Q: What chemical problem does this site on the bacterial DUF503 domain-containing protein pose?

A: It offers a strand whose backbone needs hydrogen-bond partners, amid a mixture of charged, polar and hydrophobic side chains. A binder must pair with that backbone while suiting its surroundings. All structures and binding outcomes here are computed predictions, not measurements.

Q: The target sequence is: MSQYFMFFVVTKLTFERQTTPHEGRELAALVEKLRARFKISVEIADEFHKGGEAGVVVAAVHTSEMKLSSLIDSISDACEDSGFGRIHSENTILEDFEAFQDEHED

The starting 82-residue minibinder is: NSLRERKARAVAALQARIGEEALRMAKDKLFKAVVEPQGDIIRIQIWAPSGGRTSIKVYLSADKDAEAQRQEVLRMVANENQ

A model of the two together, with the target as the first chain:
Amino acid sequence: MSQYFMFFVVTKLTFERQTTPHEGRELAALVEKLRARFKISVEIADEFHKGGEAGVVVAAVHTSEMKLSSLIDSISDACEDSGFGRIHSENTILEDFEAFQDEHED
Amino acid sequence: NSLRERKARAVAALQARIGEEALRMAKDKLFKAVVEPQGDIIRIQIWAPSGGRTSIKVYLSADKDAEAQRQEVLRMVANENQ
Repeated sequence: MSQYFMFFVVTKLTFERQTTPHEGRELAALVEKLRARFKISVEIADEFHKGGEAGVVVAAVHTSEMKLSSLIDSISDACEDSGFGRIHSENTILEDFEAFQDEHED
Repeated sequence: NSLRERKARAVAALQARIGEEALRMAKDKLFKAVVEPQGDIIRIQIWAPSGGRTSIKVYLSADKDAEAQRQEVLRMVANENQ
């Protein structure tokens, strides 16, 4: 009778914008705004450090799938409203975390 | 403007190709998928039988290489199917 509901979401957003000398600082500022507003794990997407598109990766966990879905929608809206750049792509994975549903021990 | 119409038609054709291929890829793995083209955007939602969900939204452009854009989107779809 050990049943735990835990969901995780990972979403990556990439941006289309004109490259500027200050792109890295502006992207870091966006990341800090997202962290402050949503209290989530946010990092600059790895391909930006390799010279690729500007992007952010967001991760969150919650016992409610609906709250995670709403959170991602809110983050996407905040990115659209930020003025940093136009969103090029959004790729979201939302799954349950099966490790908490394992009835193996005891 | 005839040029703008040609560009819009090129994006629509790319959306159709991507959507058809994404639906086929999902069907082969018994995933459910919904494809929603709208303007310059293609949206793809995929549900695995196990309950996982992937949502993909990509802005496409007639000014970019069509094959490169197709491969980018289909790579996102393939990552869910793995």

How do they meet?

A: The binder's third strand pairs with target residues His88 to Leu94, with its second helix alongside. Each trial makes replacements in the binder, starting from the running best.

Q: Binder loop residue Lys64 forms a salt bridge with target Glu16. Briefly: Lys64 to Glu and binding?

A: It is predicted to impair it, and no reliable complex emerges. This design probably suffers from turning an existing attraction into repulsion.

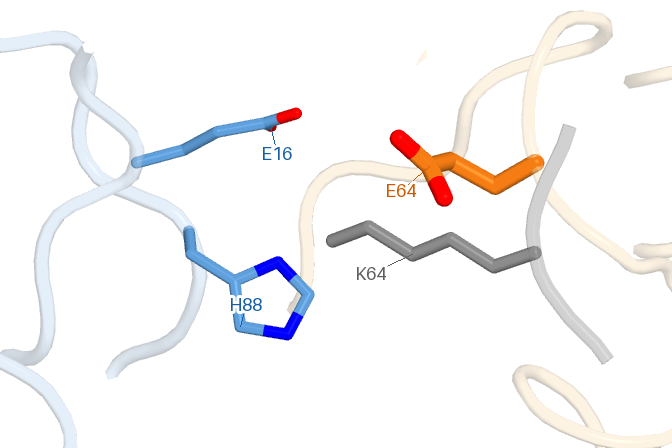
Lys64 to Glu near target Glu16 and His88, with the old side chain gray, the new one orange and target residues blue. Throughout, dashed lines are the polar contacts of just the one model drawn; a bond that most other predictions lack is treated as absent in the text.

Q: On the binder's strand, Arg53 pairs backbones with target Leu94, and Lys57 with target Glu90, adding packing and a salt bridge. Helix residue Met76 grazes target Ser89 and Asn91. How do Arg53 to Lys, Lys57 to Arg and Met76 to Tyr compare with the running best?

A: The variant falls short in predicted affinity, and its placement is uncertain. Charges are preserved, so shape may matter, but no single replacement can be blamed.

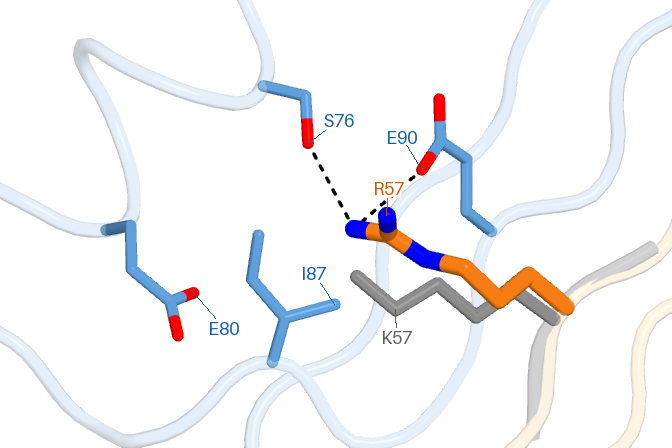
Lys57 to Arg with target Ser76, Glu80, Ile87 and Glu90.

Q: At those same positions, predict the effect of Arg53 to Leu, Lys57 to Asn and Met76 to Ser on complex formation.

A: It is predicted to be strongly disfavoured, with no settled arrangement. Removing two positive charges near an acidic surface may contribute.

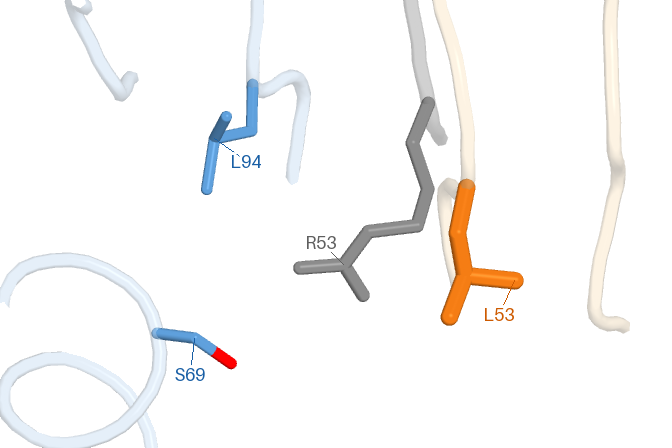
Arg53 to Leu, laid onto the earlier pose, with target Ser69 and Leu94.

Q: Binder Ser55 pairs its backbone with target Thr92. Tighter or looser after Ser55 to Asp?

A: Tighter, as modelled, so this becomes the running best. Asp55 keeps the backbone bond, while binder Lys57 loses its salt bridge to target Glu90. The contacts do not explain the gain.

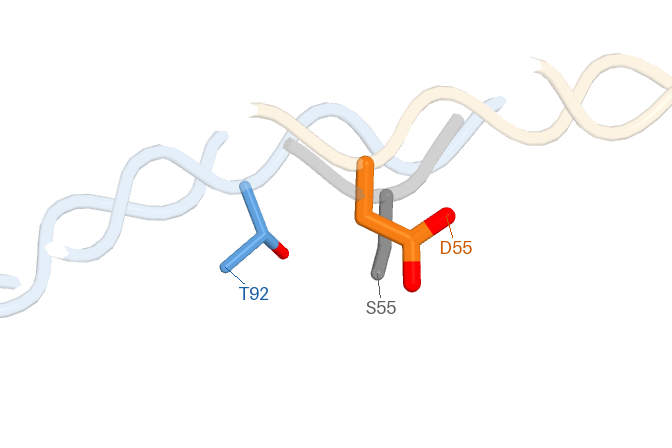
Ser55 to Asp with target Thr92.

Q: Binder Arg53 now also forms a salt bridge with target Glu65. Helix residue Glu72 hydrogen-bonds to and rests against target His88, near the like-charged target Glu53. Would ordering Arg53 to Glu, Asp55 to Glu and Glu72 to Gly give me a better binder?

A: No, a far worse one is predicted. Both strand positions keep their backbone bonds, but Gly72 makes no lasting contact. Losing the salt bridge and the helix's hold probably contributes.

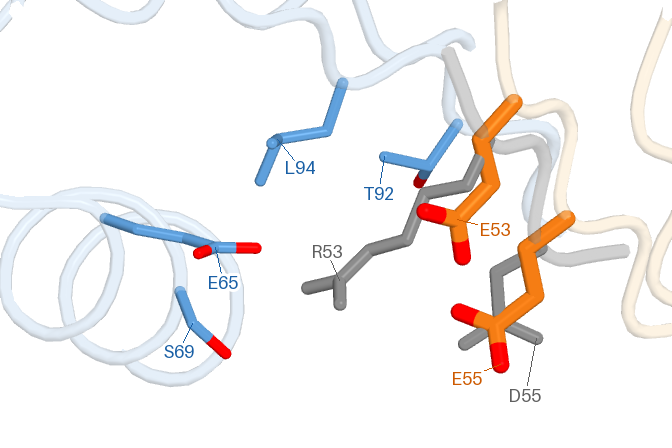
Arg53 to Glu and Asp55 to Glu with target Glu65, Ser69, Thr92 and Leu94.

Q: On the binder's strand, Gly52 brushes target Leu94 and Glu95, and Val58 brushes target His88 and Ser89. Briefly: Gly52 to Tyr, Val58 to Ile and Glu72 to Asp?

A: They greatly impair predicted binding. Tyr52 lies against target Glu95 and Ile58 against target Ser89, but Asp72 loses target His88, perhaps because it is too short.

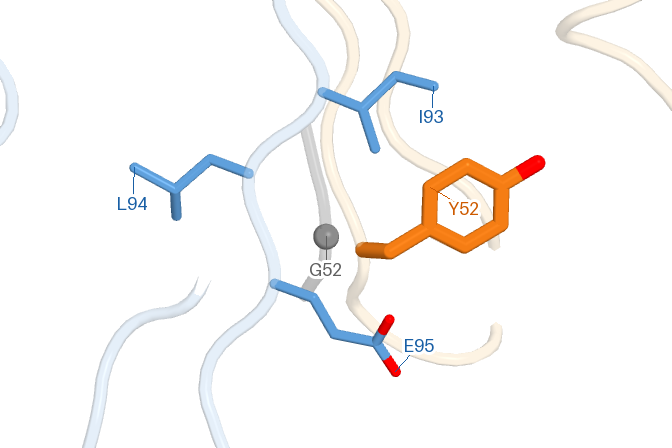
Gly52 to Tyr with target Ile93, Leu94 and Glu95.

Q: How does Gly52 to Asn alone compare with the running best?

A: It matches it closely in predicted affinity and is not kept. Asn52 meets target Glu95, and binder Tyr59 gains packing and a hydrogen bond with target Arg86. Extra contacts need not bring a benefit.

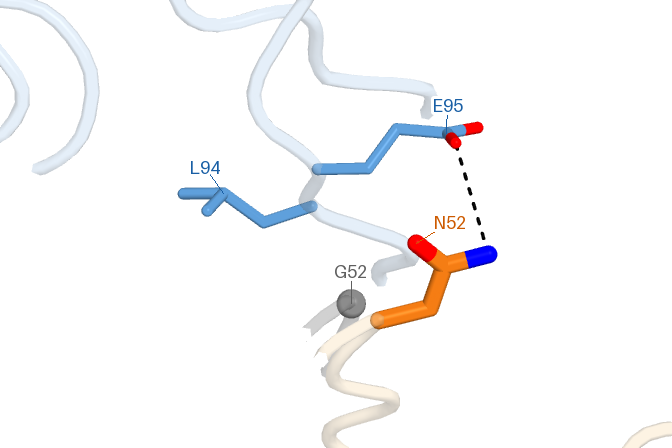
Gly52 to Asn with target Leu94 and Glu95.

Q: Binder strand residue Ile56 only skims target Glu90 and Asn91. Predict the outcome of Ile56 to Asp, with Glu72 to His and Met76 to Ser in the helix.

A: Complex formation is predicted to be heavily disfavoured, with no dependable placement. Losing two hydrophobic side chains might loosen the binder's own packing, though the loss of Glu72 could also matter.

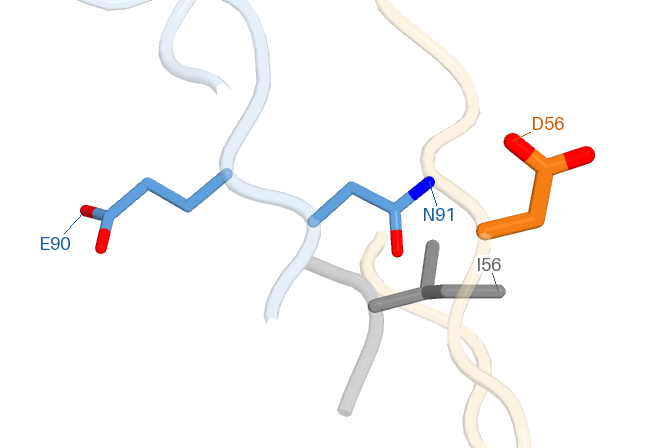
Ile56 to Asp, laid onto the earlier pose, with target Glu90 and Asn91.

Q: Take the binder's salt-bridging Arg53 and lightly touching Val58. Tighter or looser after Arg53 to Ser and Val58 to Gln?

A: Looser, by prediction. Ser53 keeps the backbone bond, Gln58 hydrogen-bonds to target His88 and presses against it and Ser89, and binder Met76 meets target Asn91. These gains apparently cannot offset losing the salt bridge and binder Glu72's packing against target His88.

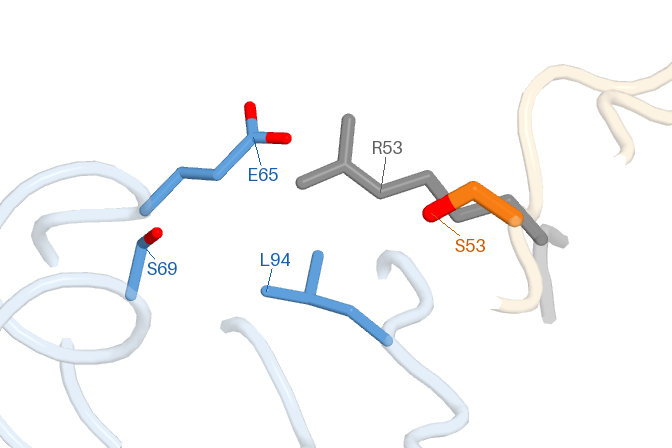
Arg53 to Ser with target Glu65, Ser69 and Leu94.

Q: Binder Lys64 and Glu72 hold target Glu16 and His88, respectively. Would Lys64 to Leu with Glu72 to Leu give me a better binder?

A: No, a much worse one is expected, with no clear docking. Leucine's side chain supplies neither a salt bridge nor a hydrogen bond, which may explain it.

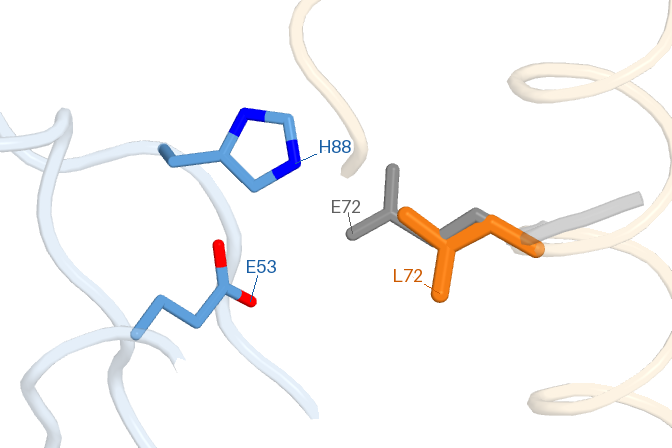
Glu72 to Leu, laid onto the earlier pose, with target Glu53 and His88.

Q: Binder Lys57 still pairs with and lies against target Glu90. Briefly: Lys57 to Tyr and binding?

A: It severely impairs predicted binding, leaving the complex ill-defined. A flexible, positive side chain probably suits this acidic neighbour better than a bulky ring, even without a salt bridge.

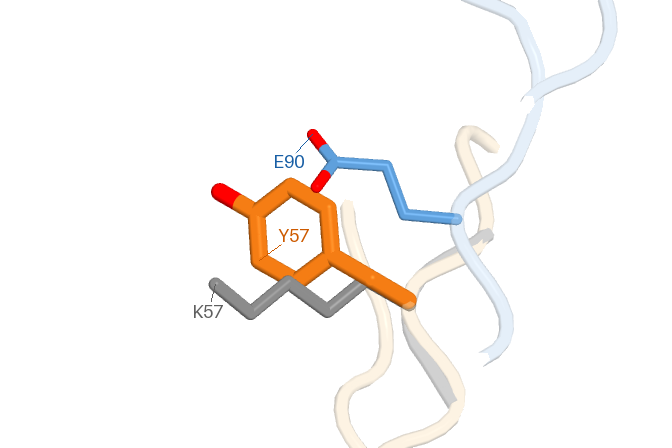
Lys57 to Tyr, laid onto the earlier pose, with target Glu90.

Q: Binder helix residue Glu80 just reaches target Ile93, while binder Arg53 and Glu72 engage target Glu65 and His88. How do Arg53 to Ala, Glu72 to Arg and Glu80 to Lys compare with the running best?

A: The variant falls far short in computed affinity and cannot be placed reliably. Disrupting both established contacts is a plausible cause.

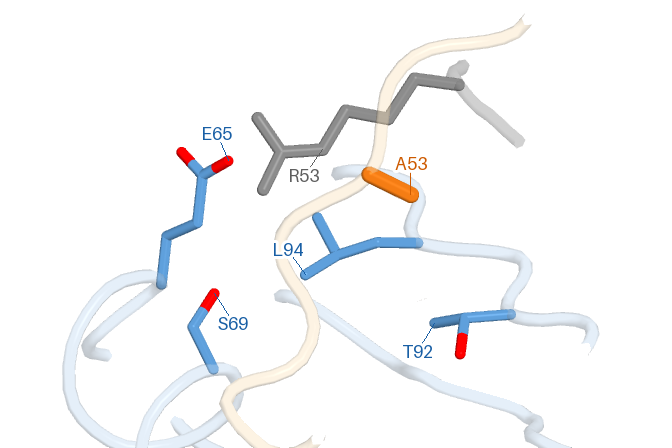
Arg53 to Ala, laid onto the earlier pose, with target Glu65, Ser69, Thr92 and Leu94.

Q: Predict the outcome of Asp55 to Leu, Lys57 to His and Val58 to Lys, along the stretch facing target His88 to Thr92.

A: Complex formation is predicted to be sharply disfavoured, with no trustworthy arrangement. That fits a preference for binder Lys57, though the other replacements may share responsibility.

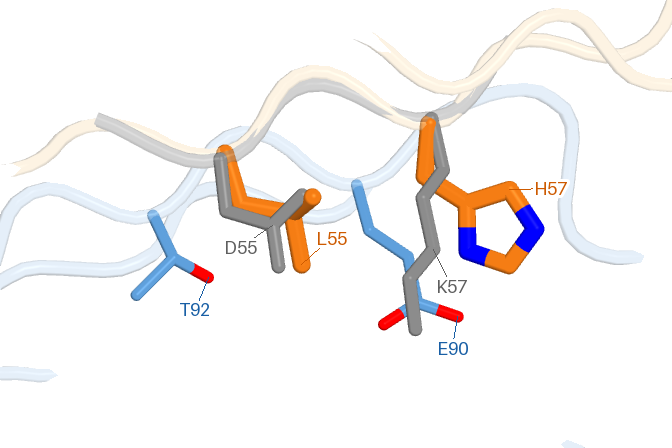
Lys57 to His and Asp55 to Leu, laid onto the earlier pose, with target Glu90 and Thr92.

Q: Binder Gly52 and Glu80 make only glancing contact around target Ile93 to Glu95. Tighter or looser after Gly52 to Arg and Glu80 to Ala?

A: Much tighter, as predicted, and both join the running best. Arg52 lies against target Ile93 and Glu95, while Ala80 has no persistent contact. Added packing and a less negative binder probably suit this acidic site, but neither replacement is tested alone.

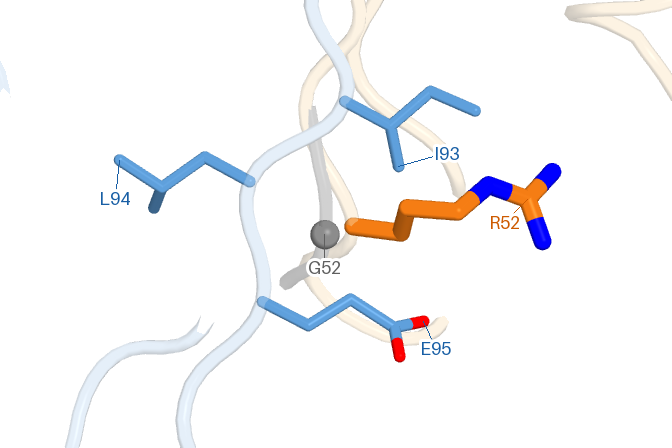
Gly52 to Arg with target Ile93, Leu94 and Glu95.

Q: Binder Tyr59 pairs backbones with target His88 and rests against it. Binder Arg53 retains its salt bridge, and Ile56 its faint contacts. Would ordering Arg53 to Leu, Ile56 to Leu and Tyr59 to Arg give me a better binder?

A: Yes, a better one is predicted, and all three are carried forward. Leu53 packs against target Leu94, keeping the backbone bond, and Leu56 against target Asn91. Arg59 keeps its backbone pairing, forms a salt bridge with target Glu80, hydrogen-bonds to the backbone of target Ile87 and lies against target Arg86 and His88. Together these seem to outweigh the like charge of Arg86 and the lost salt bridges to target Glu65 and Glu16.

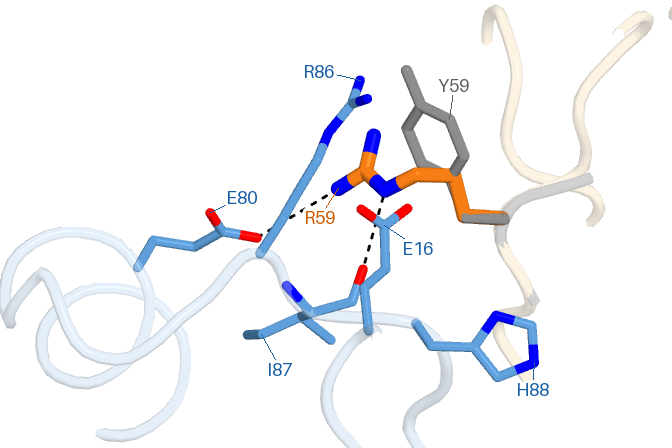
Tyr59 to Arg with target Glu16, Glu80, Arg86, Ile87 and His88.

Q: Briefly, given those contacts: Arg59 to Asp and binding?

A: It drastically impairs predicted binding, and no convincing complex remains. Aspartate probably lacks the reach for that network and carries the same charge as target Glu80.

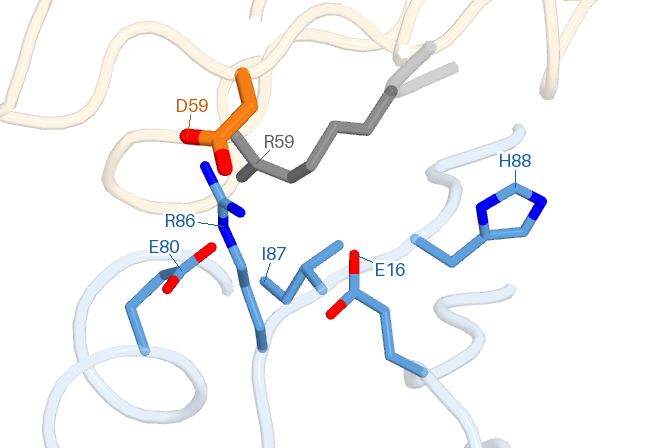
Arg59 to Asp, laid onto the earlier pose, with target Glu16, Glu80, Arg86, Ile87 and His88.

Q: Binder Leu56 sits against target Asn91, and binder Lys64 now merely brushes target His88. How does Leu56 to Ile with Lys64 to Asp compare?

A: It closely matches the running best in predicted affinity and is not kept. Ile56 skims target Glu90 and Asn91, and Asp64 makes no sustained contact. An acid may be tolerated here because the salt bridge to target Glu16 is already gone.

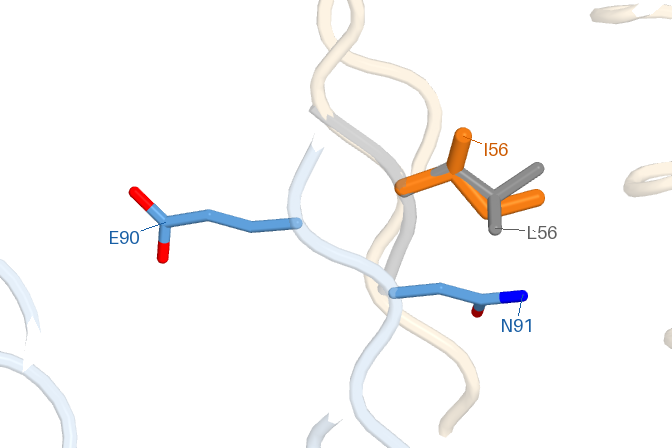
Leu56 to Ile with target Glu90 and Asn91.

Q: Which design ranks best overall?

A: The one combining Gly52 to Arg, Arg53 to Leu, Ser55 to Asp, Ile56 to Leu, Tyr59 to Arg and Glu80 to Ala. It is predicted to bind far better than the start, with a confidently modelled interface that includes a salt bridge from binder Asp40 to target Arg86.

Its sequence is: NSLRERKARAVAALQARIGEEALRMAKDKLFKAVVEPQGDIIRIQIWAPSGRLTDLKVRLSADKDAEAQRQEVLRMVANANQ

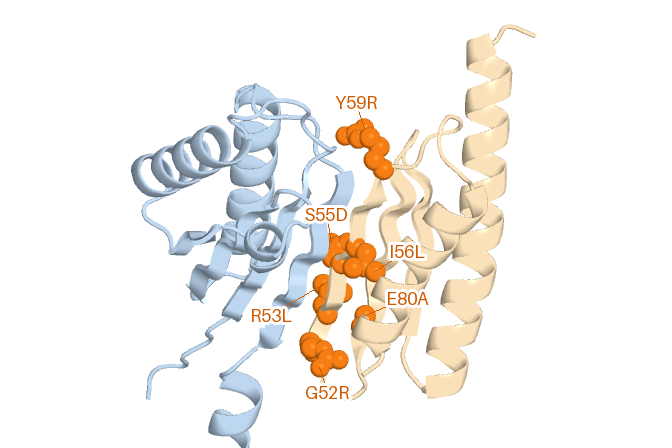
The final complex, with the target pale blue, the binder pale orange and side chains that differ from the start as orange spheres.

Q: What does this target want from a binder?

A: The predictions favour a strand whose positions 53, 55, 57 and 59 pair with the backbone of target Leu94, Thr92, Glu90 and His88. Along it, they favour long, positive side chains near acids: binder Arg52, Lys57 and Arg59 beside target Glu95, Glu90 and Glu80. Aspartate beats serine at binder position 55, so charge alone is no rule. Leucine fits at 53, and leucine or isoleucine at 56, though only combined replacements support this.

On the binder's helix, they favour keeping Glu72 against target His88. Every variant replacing it fares far worse, although always alongside other replacements. They argue against tyrosine at binder position 57, aspartate at 59, and reversing the charge at 64 while it still pairs with target Glu16.